Mutating a nanobody against an HTH marR-type domain-containing protein

Target sequence: MPDSSTQSPVSSLSTYQMNDSVGYLMSRVKSVMTNLVTQRTQEELGITGTQASMLFMIAVGKCSTAAELAREYGIDASAVTRLLDRVEKRGLLSRVRSIEDRRVVRLELTDEGRALAERLPPIFRSVLDQVLDGFTPEEVGFLKSMLRRILSNYCETAGGSIT

Starting nanobody, numbered sequentially along the chain: QVQLVESGGGLVQAGGSLRLSCTASGRDFRLIKTAWFRQAPGKERDRVSAIYAVPSSTWYHDSVKGRFTISRDNAKNTVYLQMNSLKPEDTAVYYCAAVYESEGGPFTLKLYWGQGTQVTVSS

All structures and binding effects described here were computed, and none were measured.

Candidate 1. The starting nanobody served as the first reference, the best design so far against which a candidate was compared. The mutation P106F replaced a CDR3 proline that rested against target K62. Predicted binding was stronger. F106 kept the contact with K62 and extended it to target V60 and G61, where a helix gives way to a loop, while the binder's neighboring F107 came to lie against target R148. The larger ring probably covered nonpolar surface that the compact proline could not reach, including the valine and the hydrocarbon part of the lysine. This candidate became the reference.

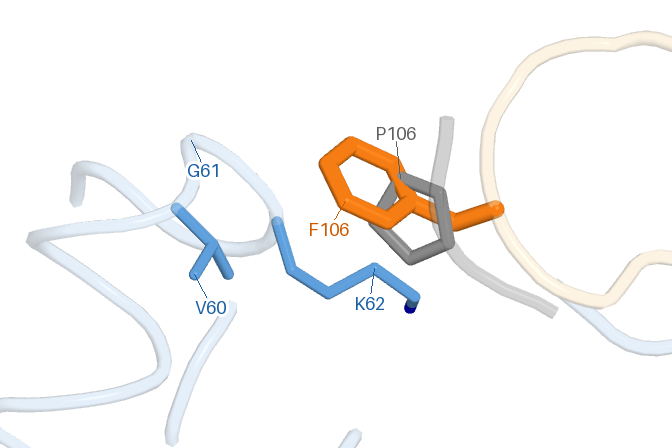
P106F beside target V60, G61 and K62, with the old side chain in gray, the new one in orange and target residues in blue. These views use one predicted model apiece and draw its polar contacts as dashes; the description keeps to bonds found in a majority of the models.

Candidate 2. R30S in CDR1 was paired with K110E in CDR3. R30 had sat close to target R148, another positive charge, and K110 had only grazed target C155 and G160. The pair was predicted to impair binding, and the reference was kept. S30 made no lasting contact, and E110 only brushed target S161. The binder's T108 gained a contact with target T163, but R47 and S57 lost their hydrogen bonds to target N153 and R149, and F107 left target R148. Any relief from removing a like charge evidently did not outweigh the costs, though the two mutations could not be judged separately.

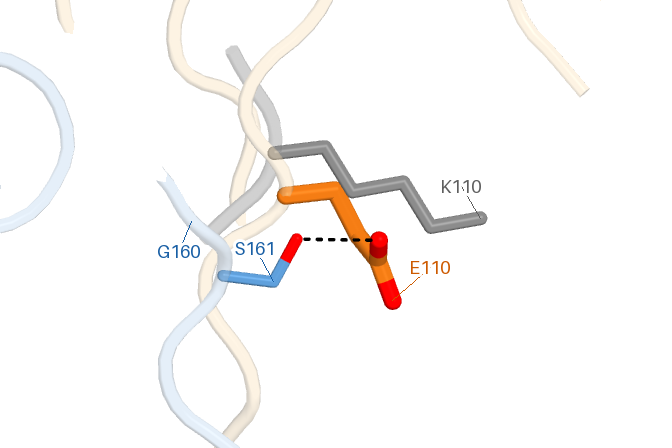
K110E with target G160 and S161.

Candidate 3. L109F and L111F exchanged two CDR3 leucines for aromatic residues. L109 had nestled against target L151 and I162, and L111 against target C155 and G160. Their backbones also formed hydrogen bonds with the backbones of target I162 and G160, respectively. The modelled interface deteriorated sharply, and both mutations were dropped. No reliable binding pose emerged, so there were no new contacts to interpret. Backbone pairing holds side chains in a fixed position, and these may have had too little room for rigid rings, although either mutation could have been responsible.

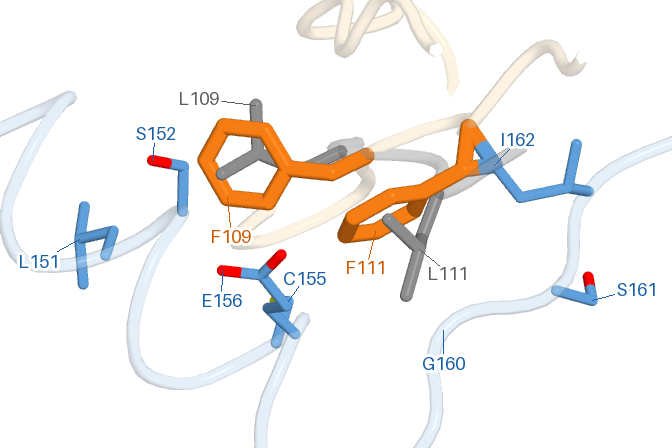
L109F and L111F with target L151, S152, C155, E156, G160, S161 and I162.

Candidate 4. F107S and L111Y also both fell in CDR3. F107 had lain against target R148 and L151, while L111 contacted target C155 and G160 and paired with the backbone of the latter. Predicted binding was much weaker, and the reference stood. Again the nanobody could not be placed on the target with confidence. Serine would leave the nonpolar surface of target L151 less covered, and tyrosine would add bulk beside the paired backbones. Both were plausible costs, but neither was isolated.

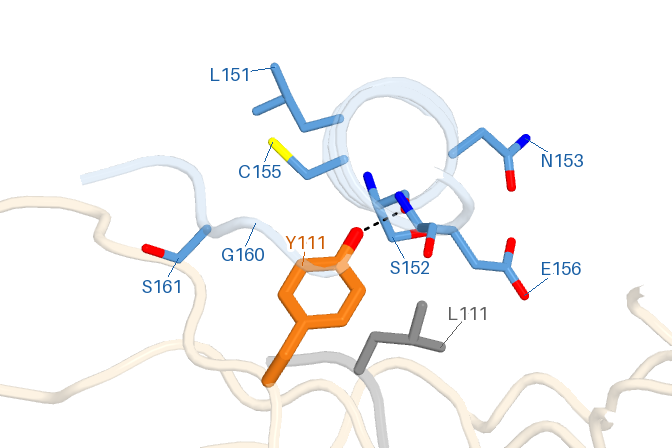
L111Y with target L151, S152, N153, C155, E156, G160 and S161.

Candidate 5. S57L in CDR2 was combined with F107D in CDR3. S57 had hydrogen-bonded to target R149, and F107 had contacted target R148 and L151. These mutations were predicted to impair binding severely and were discarded. The model gave no dependable pose. Leucine has no hydroxyl with which to replace the serine's hydrogen bond. Aspartate might seem a natural partner for target R148, but it would also put a charge against target L151, where shedding its surrounding water could be costly. How the loss was shared between the two sites remained unknown.

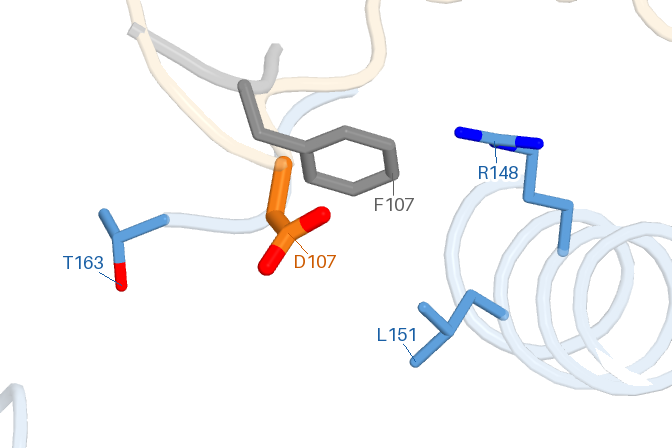
F107D with target R148, L151 and T163.

Candidate 6. The single mutation F106D put an acid in place of the ring that spanned target V60, G61 and K62. The modelled interface deteriorated, so F106 stayed. D106 touched only target K62 and formed no salt bridge with it. The binder's F107 gained a backbone hydrogen bond to target K62 but lost its contact with target R148, and T108 settled against target T163. Together with the first candidate, this suggested that covering the nonpolar patch mattered more at position 106 than offering the lysine an opposite charge.

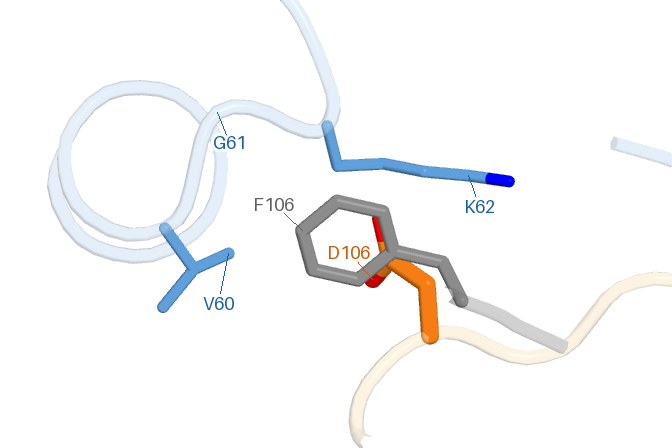
F106D with target V60, G61 and K62.

Candidate 7. T108S and L109F changed adjacent CDR3 residues. T108 had only skimmed target I162 and T163, whereas L109 lay against target L151 and I162 and shared a backbone hydrogen bond with I162. Predicted binding was far weaker, and the reference was retained. S108 remained at the margin of target I162. F109 kept the leucine's contacts and added target R148, and the binder's K110 met target S161, while R47 lost its hydrogen bond to target N153. These contacts did not explain so large a loss. Since L109F had also been part of candidate 3, a poor fit for the ring was the leading suspicion.

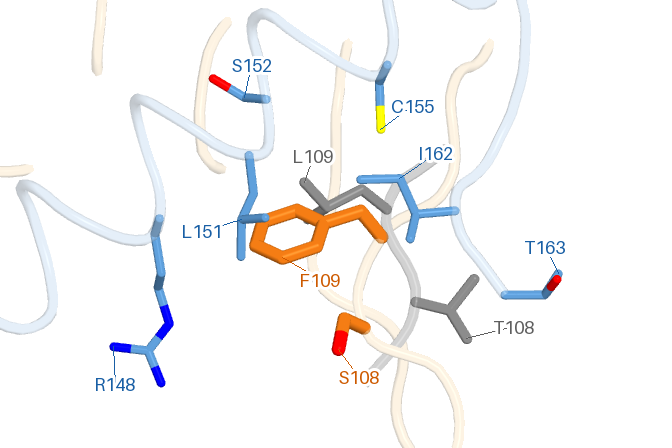
L109F and T108S with target R148, L151, S152, C155, I162 and T163.

Candidate 8. D28G in CDR1 accompanied V54F in CDR2. D28 had no persistent contact with the target, and V54 made a backbone hydrogen bond to target S145. The combination was predicted to improve binding and became the new reference. G28 likewise stayed clear of the target, and F54 made only light contact with target G141, S145 and R149. The binder's P55 gained a backbone hydrogen bond to target R149, while R47 lost its bond to target N153 and F107 slipped off target R148. CDR2 may have settled more favorably against the helix, or glycine may have let CDR1 relax, but the contacts offered no clear explanation.

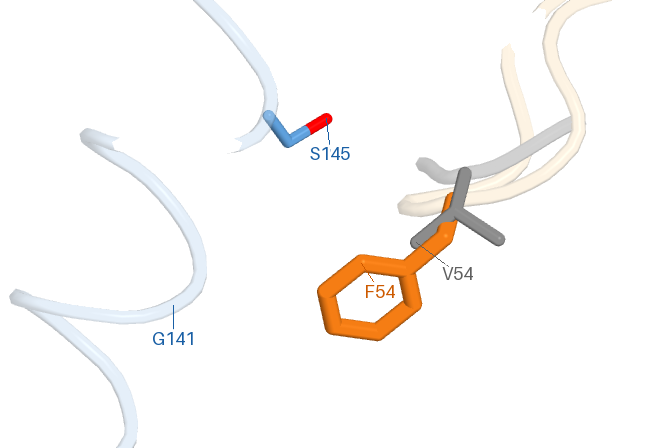
V54F with target G141 and S145.

Candidate 9. R30S in CDR1 was tried with Y52R in CDR2. R30 had rested against target R148 despite their like charges, and Y52 had lain against target R149. The modelled interface deteriorated greatly, and neither mutation was kept. No trustworthy pose was found. Y52R was the likelier cause, because R30S had been compatible with a defined pose in candidate 2. An aromatic ring can lie favorably along an arginine, whereas a second arginine there would be expected to bring repulsion.

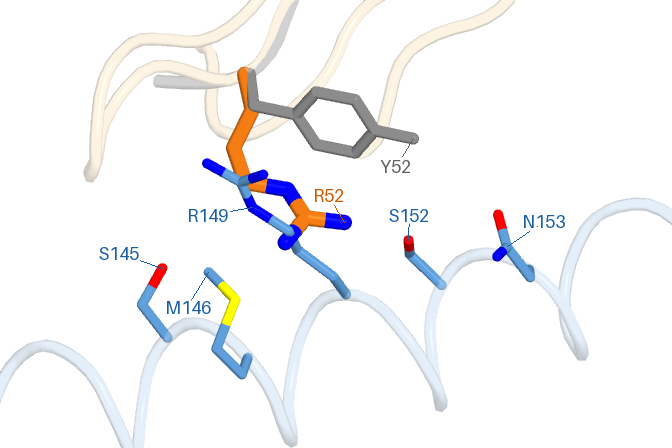
Y52R laid onto the earlier design's pose, with target S145, M146, R149, S152 and N153.

Candidate 10. R30G removed the CDR1 side chain beside target R148, and F107L shortened the CDR3 residue that leaned on target L151. Predicted binding was essentially unchanged, so the reference remained. G30 had no stable contact, and L107 lightly touched target R148, L151, I162 and T163. Either both mutations were tolerated or their effects cancelled.

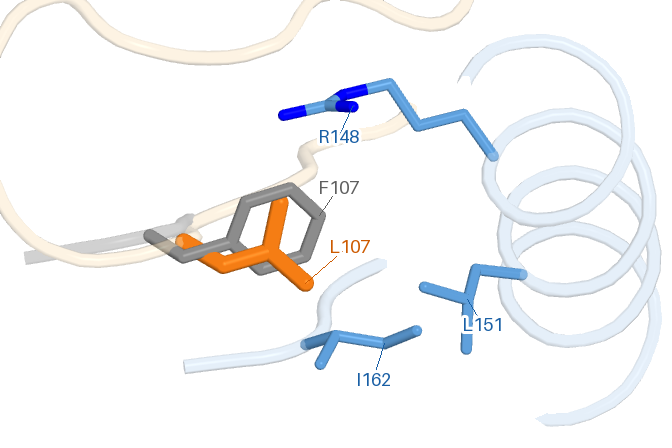
F107L with target R148, L151 and I162.

Candidate 11. F107L was next made alone, again replacing the ring that contacted target L151. The modelled interface neither improved nor deteriorated appreciably, and F107 was retained. L107 made the same glancing contacts as before, and the binder's K33 lost its hydrogen bond to target S152. Leucine apparently supplied enough nonpolar surface here, in contrast to the serine and aspartate in the much weaker predicted binders of candidates 4 and 5. Comparison with candidate 10 also implied that R30 contributed little overall.

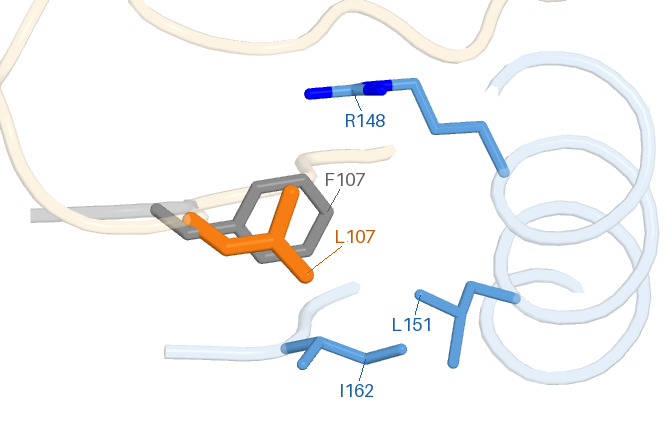
F107L as a single mutation, with target R148, L151 and I162.

Candidate 12. F106L and K110L introduced two leucines into CDR3. F106 had covered target V60, G61 and K62, and K110 had just reached target G160 and S161. The pair was predicted to leave binding about the same and was not adopted. L106 held on to target V60 and K62, and L110 brushed target S161. The binder's R47 regained its hydrogen bond to target N153, while L111 contacted target E156 and switched its backbone hydrogen bond from target G160 to S161. Unless the effects offset each other, leucine was an adequate hydrophobic substitute at 106, and position 110 did not require a positive charge.

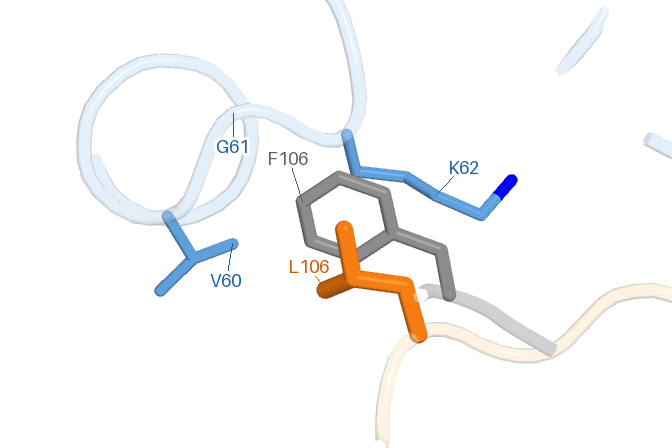
F106L with target V60, G61 and K62.

Candidate 13. E103L and T108S both lay in CDR3. E103 had no regular partner on the target, and T108 only skimmed target I162 and T163. Predicted binding was stronger, and this candidate took over as the reference. L103 still made no lasting contact, and S108 stayed as peripheral as the threonine. Nearby, the binder's K110 came to rest on target S161 and L111 shifted its packing from target G160 to G159, while K33 lost its hydrogen bond to target S152. The benefit may have come indirectly through the shape of the loop and could not be assigned to either mutation. The presence of T108S here strengthened the case against L109F in candidate 7.

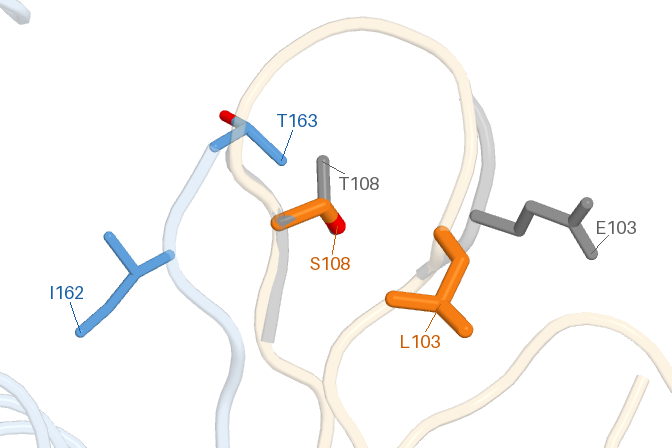
T108S and E103L with target I162 and T163.

Candidate 14. S56A removed the hydroxyl from a CDR2 serine that had no sustained contact with the target. Predicted binding hardly moved, and the reference was unchanged. A56 also stayed out of contact, and the binder's L111 moved its packing from target G159 back to G160. A small change to a side chain with no partner probably had little to offer or to lose.

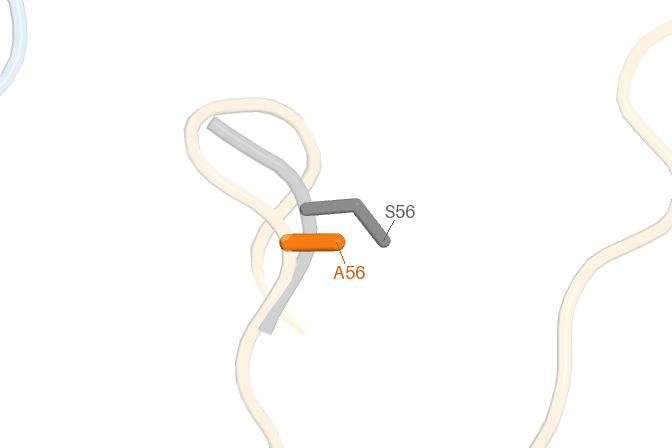
S56A, with no target residue close enough to be drawn.

Candidate 15. L111K placed a charge at the CDR3 position where leucine lay against target C155 and G159 and paired with the backbone of target G160. The mutation was predicted to impair binding strongly and was rejected. K111 kept the backbone pairing, contacted target E156 and G160, and added a hydrogen bond to the backbone of E156. However, it formed no salt bridge and no longer packed against target C155. The new hydrogen bond probably could not repay the loss of nonpolar packing and the cost of partly burying a charge.

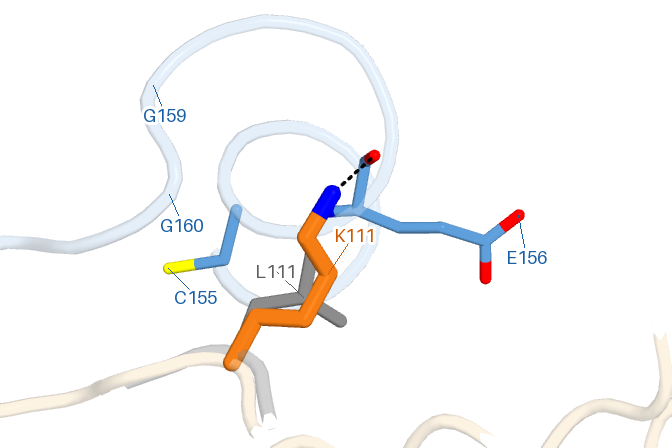
L111K with target C155, E156, G159 and G160.

The best design overall was candidate 13, which carried D28G, V54F, E103L, P106F and T108S. Its predicted binding was far stronger than that of the starting nanobody, and its interface was modelled with confidence.

Final nanobody: QVQLVESGGGLVQAGGSLRLSCTASGRGFRLIKTAWFRQAPGKERDRVSAIYAFPSSTWYHDSVKGRFTISRDNAKNTVYLQMNSLKPEDTAVYYCAAVYESLGGFFSLKLYWGQGTQVTVSS

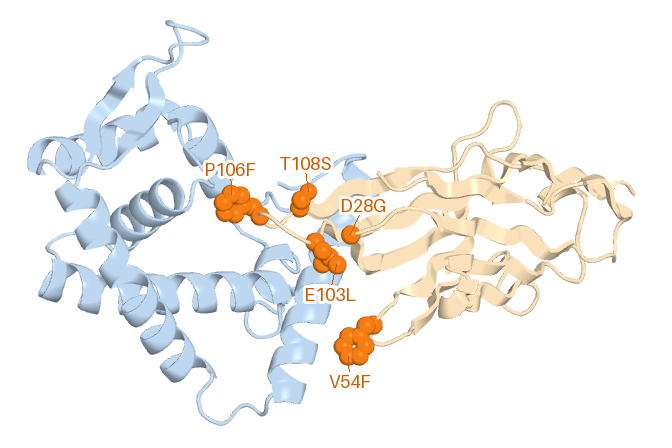
The whole final complex, with the target in pale blue, the binder in pale orange and the side chains that differ from the start as orange spheres.

Against this target, the predictions favored a hydrophobic CDR3 lying along the helix that bears target L151 and C155 and pairing with the backbone of the loop beyond it. Binder positions 109 and 111 carried that pairing, to target I162 and G160, and did best as leucine. Every candidate with an aromatic residue at either position, or lysine at 111, had much weaker predicted binding. Position 106 favored a sizeable nonpolar side chain over target V60 and K62, and position 107 favored one beside target L151. Phenylalanine served at both, and leucine appeared to be tolerated.

Along the rest of the helix, the predictions favored keeping the binder's Y52 against target R149 and S57 hydrogen-bonded to it, though both were changed only alongside other mutations. Binder P55 covered target F142 and M146, and F54 lay against target S145. Salt bridges ran from binder K33 and R47 to target E156 and from binder E101 to target R148, but were never tested by mutation. Binder positions 30 and 56 appeared to matter little. The changes to avoid, on these predictions, were added bulk beside the paired backbones, another positive charge facing target R149, and polar or charged residues in place of the hydrophobic CDR3 contacts, even when an opposite charge lay nearby.